# A helical minibinder against a putative response regulator from Micrococcales

This site on a putative response regulator from Micrococcales posed a mixed chemical problem. A binder had to cover exposed aromatic rings, find partners for loop backbone, and accommodate both acidic and basic side chains nearby.

Target sequence: MTAAEGAHEHTGESRSHQATHRVRVLVYSDDRTTREAVRMAVGRRPSRDVEVESWLECATADAVMLAAQSGDHDILVLDGEATPYGGLGLCRELKHSIYQCPPVIVLTARPQDAWLASWSYADHAVPQPLDPMAMADAIARVARRREAIGAGSDNSAH

Starting binder, 72 residues: DDDDKEMRREARRRFKEWEQELMRQMIENIADDDDDKEDDEDARKYAYKVLRKIKRDFRALQRLKLRRARRQ

The two are predicted to dock like this:
């Protein structure tokens, strides 16, 4: 019999339940330094109520298209300056072709480029060079919005 | 290949809509920021640069998708 009867389902994950929103994040850029900057800015806990469960790094648009179709990711971060396929056009293609495409954060080249992110149908924009606070906040806001939508599927409460 | 031709026509139609919307939003954003003529020209140059890159990347992706369809 399991010695875990007394520790029955008291494993570490449940003890960390104060993070209400857990998300799996895909980050796309051909530039490794950019992908690392995103991960470092966000960390494991971008806020008290949000935890990043896992990261998937994609270096190509093709990898992003395949991964987005799997449904295994909750937030996509796309580098708008990536080459050869930038995140702005990629975001627009994903929103068109992926069933229930996850929310997308696009990294823009300049603060003035928020309208380009809107054109791409991105859910949020973060300009480069990355401000770690802005990046972490973007992830947290998108995670809460996503989870609230999921909680809202329990329509009987409201 | 009739299916390939249809895919290319649909992709061109979608991209034309993208291009028109991008141009419209570019004009709106430049017109709203009319306090410096030099900054306005720089914004237009940047937007056209972005448009050209998106167009090139989109075409390349469509060709890749067509090659995959043929190999299967």
């Amino acid at each position: 019999m399991t010695a875990a009867e007394g520790a029955h389902e008291h494993t570490g994950e449940s003890r960390s339940h104060q993070a209400t929103h857990r998300v799996r994040v895909l980050v796309y850029s051909d530039d490794r330094t950019t992908r690392e900057a995103v991960r470092m800015a966000v960390g494991r806990r971008p806020s008290r109520d949000v935890e990043v469960e896992s990261w998937l790094e994609c270096a190509t648009a093709d990898a992003v298209m395949l991964a987005a179709q799997s449904g295994d990711h909750d937030i996509l971060v796309l580098d708008g300056e990536a080459t050869p396929y930038g995140g702005l056009g990629l975001c627009r293609e994903l929103k068109h072709s992926i069933y229930q495409c996850p929310p997308v954060i696009v990294l823009t080249a300049r603060p003035q480029d928020a309208w380009l992110a809107s054109w791409s149908y991105a859910d949020h924009a973060v300009p480069q060079p990355l401000d770690p606070m802005a990046m972490a906040d973007a992830i947290a806001r998108v995670a809460r919005r996503r989870e609230a939508i999921g909680a809202g599927s329990d329509n009987s409460a409201h | 290949d009739d299916d390939d031709k249809e895919m290319r026509r649909e992709a061109r139609r979608r991209f034309k809509e993208w291009e028109q919307e991008l141009m419209r939003q570019m004009i709106e954003n430049i017109a709203d920021d009319d306090d410096d003529k030099e900054d306005d020209e720089d914004a237009r140059k940047y937007a056209y640069k972005v448009l050209r890159k998106i167009k090139r990347d989109f075409r390349a992706l469509q060709r890749l998708k067509l090659r995959r369809a043929r190999r299967q």

The structures and binding effects described here were all model predictions, and experiments might show something different.

Binder helix 1 initially lay across target W115 and W119 and reached E93 and H96. Helix 2 ran from target R110 and D113, past L116 and the loop bearing Y85, to D62. Each design was made from, and compared with, the best design so far.

## From R110 to the Y85 loop

A43E, in binder helix 2, was predicted to boost binding. The alanine had made no lasting contact, whereas the glutamate formed a salt bridge with target R110. Placing a carboxylate within reach of this loop arginine probably explained the gain, and E43 was carried forward.

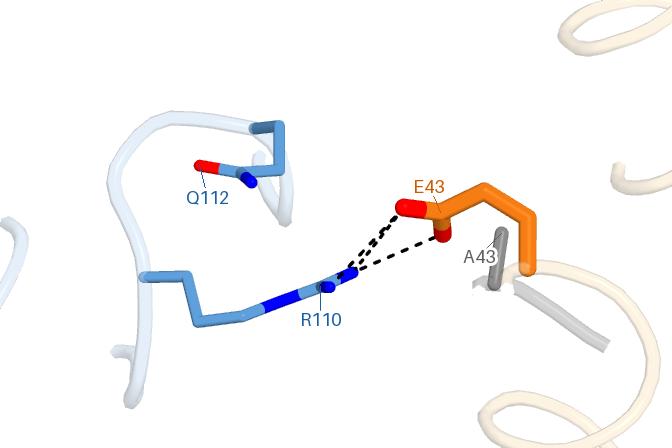
Binder substitution A43E beside target R110 and Q112, with the old side chain in gray, the new one in orange and target residues in blue. Each close-up shows one of several predicted models, with close polar atoms joined by dashes; a bond that most other predictions lack is treated as absent in the text.

W18L in helix 1, together with A60Y in helix 2, scored below the best design so far. Binder W18 had rested against target G89, R92, E93 and W119, with a backbone hydrogen bond to W119, while A60 had touched Y85. The model could not place the altered binder reliably, so neither substitution could be singled out. Both were dropped.

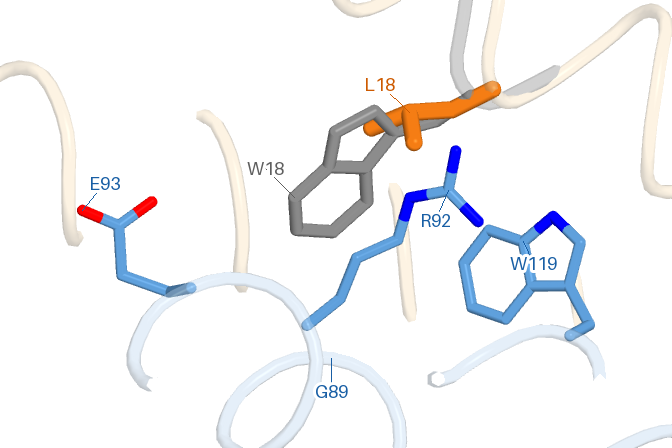
Binder W18L with target G89, R92, E93 and W119.

With D57T in helix 2, predicted affinity was higher. Threonine preserved the aspartate's contact with target Y85 and its hydrogen bond to the G86 backbone, and also met G89. Binder K53 and R56 gained hydrogen bonds to the loop backbone, and R56 settled against Y85, although W18 lost G89 and Q25 lost W119. A neutral, partly nonpolar side chain may have been easier to bury here than a carboxylate. T57 was kept.

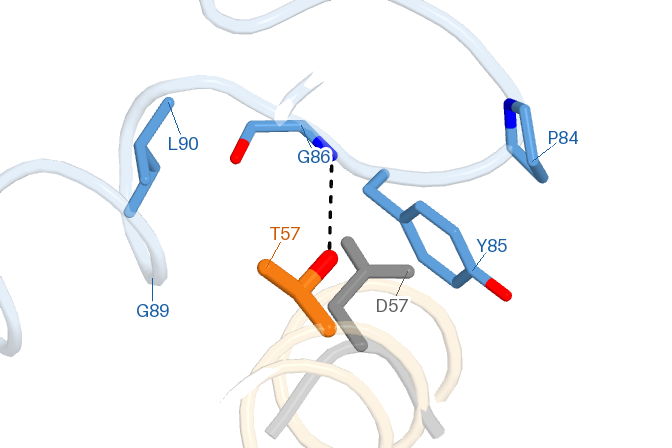
Binder D57T with target P84, Y85, G86, G89 and L90.

## Around H96, D113 and R92

R14E, in helix 1, made the binder less likely to bind, by the model. The arginine had lain against target H96 and hydrogen-bonded to it, but the glutamate found no steady partner. It probably lacked the reach, and its charge was poorly suited to nearby target E93. R14 stayed.

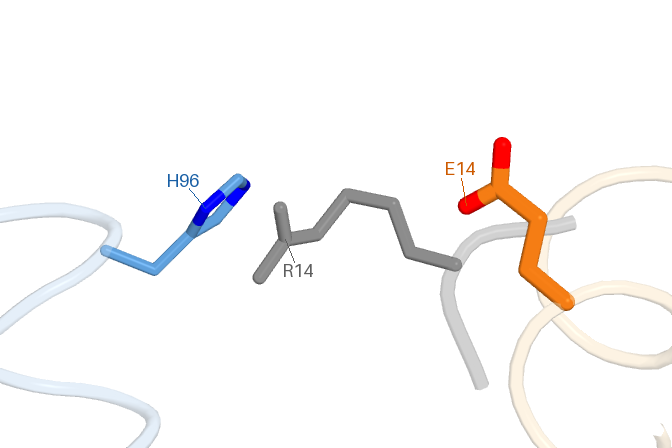
Binder R14E with target H96.

Y46F, in helix 2, was predicted to diminish binding. The ring still lay against target R110 and D113, but removing the hydroxyl removed the hydrogen bond to D113. A bond between binder Q62 and target E93 also disappeared. Ring contact alone seemed insufficient beside these charged residues, so tyrosine was retained.

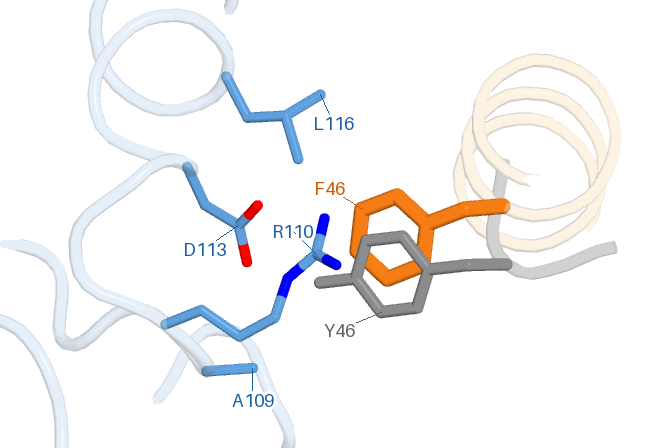
Binder Y46F with target A109, R110, D113 and L116.

The helix 1 pair W18D and N29H scored above the best design so far. Binder W18 had leaned on target R92 and W119; D18 stayed against R92, formed a salt bridge with it and made a backbone hydrogen bond to W119. H29 touched target W115, as the asparagine had, and binder F58 gained contacts with G89 and W119. The new charge pair and the repositioned phenyl ring were plausible contributors, but neither substitution was tested alone. Both were carried forward.

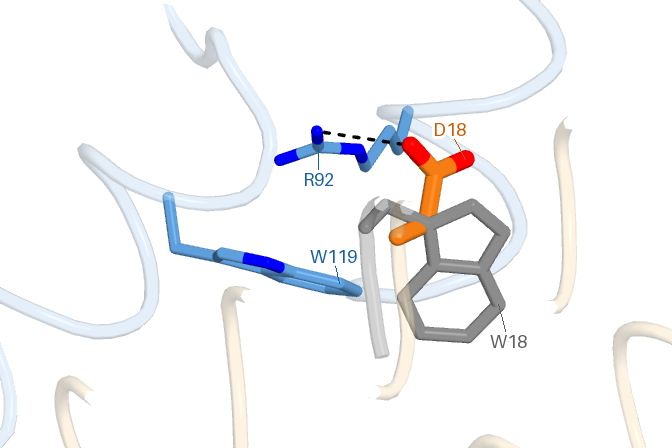
Binder W18D with target R92 and W119.

## The margins of the interface

D40V, in helix 2, left predicted affinity essentially unchanged. Neither aspartate nor valine had a persistent contact with the target, which probably explained why exchanging a charge for a nonpolar group mattered so little. D40 remained.

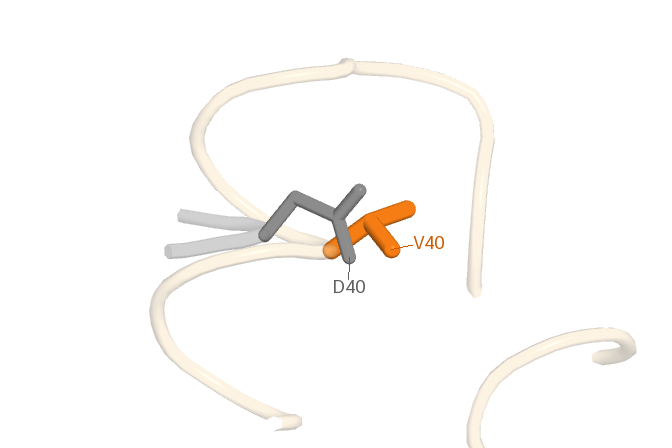
Binder D40V, with no target residue close enough to be drawn.

Predicted affinity was far lower after E43D. The salt bridge to target R110 survived, while binder F58 lost W119 and H29 gained a hydrogen bond to W115. The shorter side chain may have reached R110 only by shifting the binder, although the contacts did not fully explain so large a drop. Glutamate was kept.

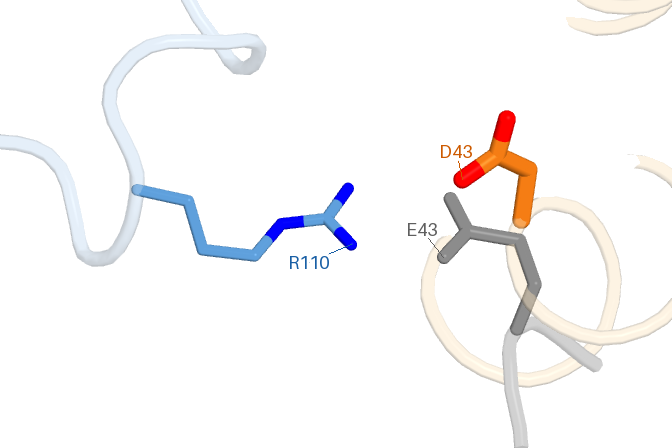
Binder E43D with target R110.

R14F left the binder much less likely to bind, by the model. In this background, the arginine formed a salt bridge with target E93 as well as its contacts with H96. Phenylalanine preserved none of these, and binder D18 also lost its close packing with R92 and its backbone bond to W119. Together with R14E, this suggested a need for a long, positive hydrogen-bond donor. R14 again stayed.

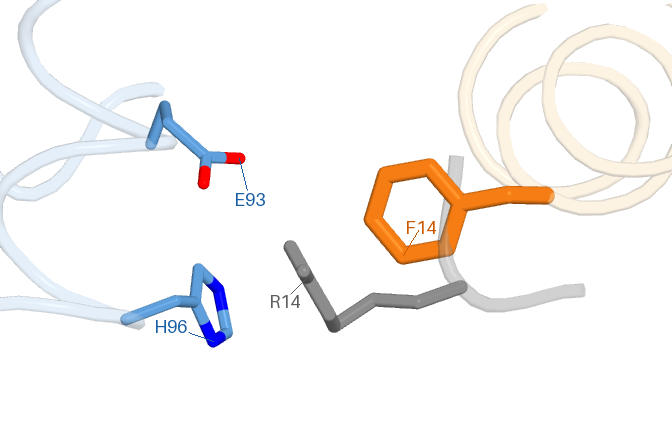
Binder R14F with target E93 and H96.

## The aromatic surface and its neighbors

A60L, in helix 2, was predicted to boost binding. Both side chains touched target Y85, but the larger leucine probably covered the ring more fully. The gain came even though binder R68 lost its salt bridge with D62 and its contact with L66. Since the earlier A60Y had been paired with W18L, it set no clear size limit here. L60 was carried forward.

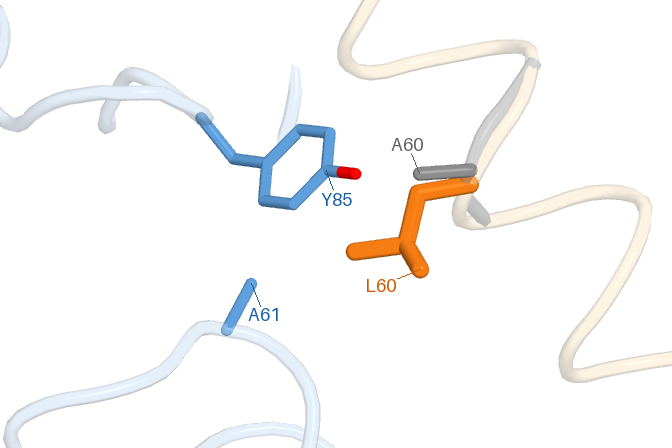
Binder A60L with target A61 and Y85.

Q25A in helix 1, combined with K53R in helix 2, scored far below the best design so far. Alanine still touched target W115. Arginine kept the lysine's hydrogen bonds to the E81 and A82 backbone and added G80, but lay against E81 instead of G86. Binder R56 lost its hold on P84 and Y85, F15 lost E93, and E43 came close to the like-charged target D113. New bonds from binder E21 to R92 and H29 to W115 evidently did not compensate. The bulkier arginine may have disturbed the fit along the loop, though this pair alone could not establish that. Neither substitution was kept.

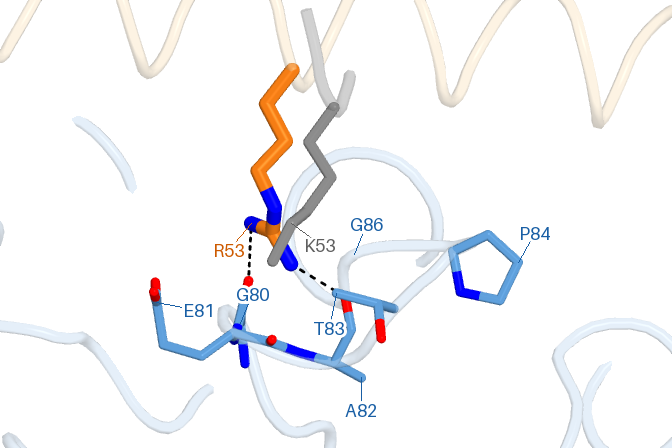
Binder K53R with target G80, E81, A82, T83, P84 and G86.

F58Q, in helix 2, was predicted to diminish binding sharply. The phenyl ring had covered target G89 and W119, whereas glutamine made no stable contact. Small gains elsewhere, including binder E21 meeting W119, came with the loss of binder F15's contact with E93. A polar amide seemed a poor replacement for a ring between a glycine and a tryptophan, and F58 stayed.

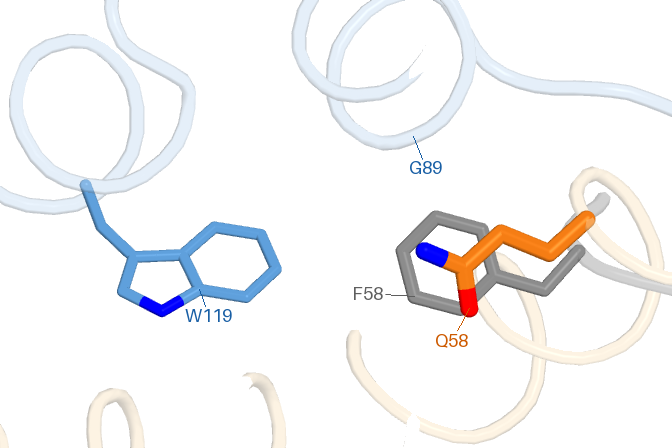
Binder F58Q with target G89 and W119.

Q25A with L64M, the latter in helix 2, scored about level with the best design so far. A25 again touched target W115, and M64 added M65 to the leucine's contact with D62. Binder E21 and H29 gained the same bonds as in the previous Q25A design, while L22 lost W115. Tolerance of Q25A here pointed to K53R as the likelier cause of that earlier drop. The pair was not adopted.

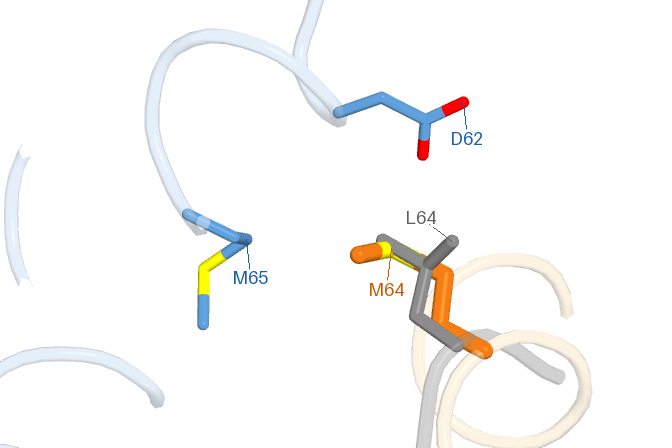
Binder L64M with target D62 and M65.

With F58L, predicted affinity was much lower. Leucine still reached target G89 but not W119; binder T57 gained L90, and F15 lost E93. As with glutamine, the tryptophan contact was gone, suggesting that this position needed the reach and flat face of a ring as well as nonpolar character. Phenylalanine was retained.

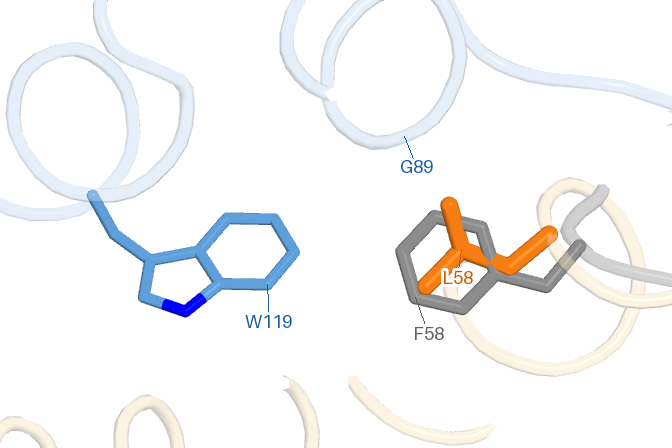
Binder F58L with target G89 and W119.

M26R, in helix 1, made binding far less likely, by the model. Arginine still lay against target W115, and elsewhere binder T57 gained L90 while F15 lost E93. These changes did not clearly account for the drop, though confining a charge in a space suited to methionine could have been costly. M26 stayed.

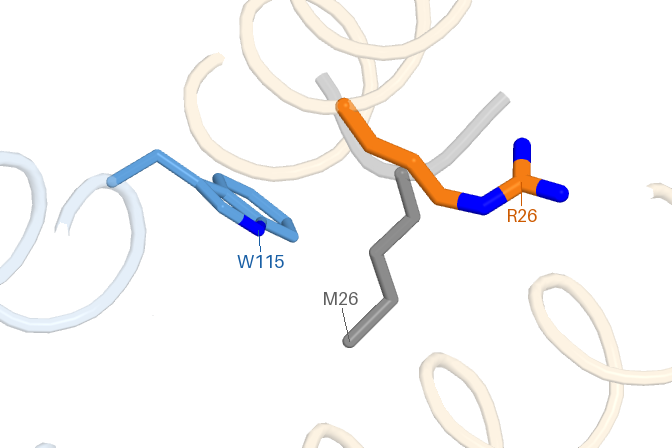
Binder M26R with target W115.

L64M alone made no appreciable difference to predicted binding. Methionine again touched target M65 as well as D62, apparently to little benefit. This also supported the reading that Q25A had been roughly neutral. L64 remained.

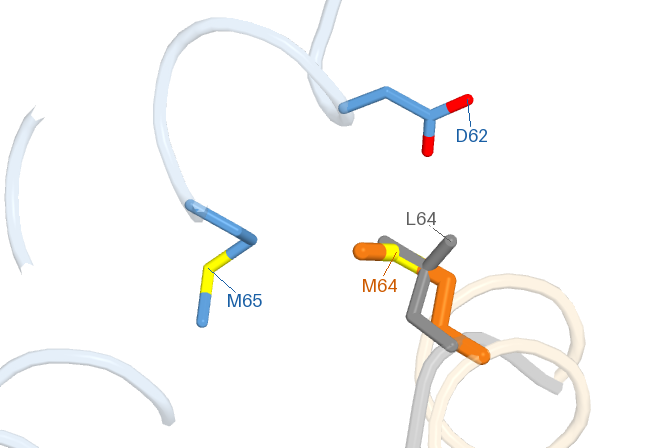
Binder L64M with target D62 and M65.

## The assembled interface

The best design overall carried W18D, N29H, A43E, D57T and A60L. It scored far above the starting binder, and its interface was predicted with confidence.

Final binder: DDDDKEMRREARRRFKEDEQELMRQMIEHIADDDDDKEDDEDERKYAYKVLRKIKRTFRLLQRLKLRRARRQ

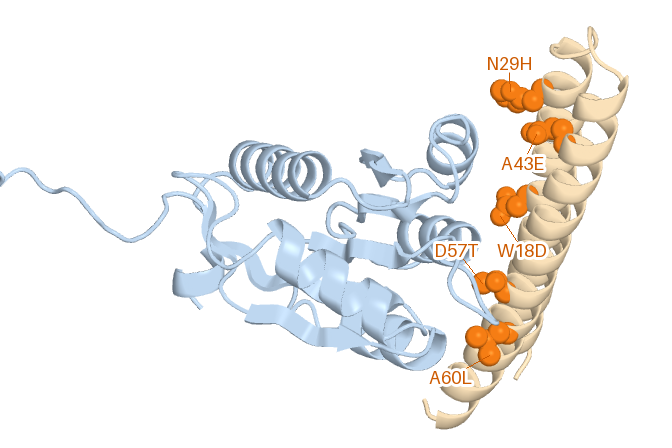
The whole final complex, with the target in pale blue, the binder in pale orange and side chains that differ from the start as orange spheres.

The predictions favored a largely nonpolar center: aromatic F58 on the binder over target G89 and W119, uncharged M26 against W115, and leucine over alanine at binder position 60, beside Y85. Binder L22, V50 and I54 also covered the target's tryptophans and L116, but were never varied. Along the target loop, the model preferred threonine to aspartate at binder position 57, and probably lysine to arginine at 53.

Around that center, the predictions favored closely matched polar partners: binder R14 for target E93 and H96, full-length E43 for R110, and the Y46 hydroxyl for D113. Binder D18 paired with target R92, although its benefit was inseparable from that of H29. The substitutions tried at binder positions 25, 40 and 64 appeared to matter little. By the model, the changes to avoid were replacing R14, shortening E43, removing the Y46 hydroxyl, giving up the F58 ring and putting arginine at position 26.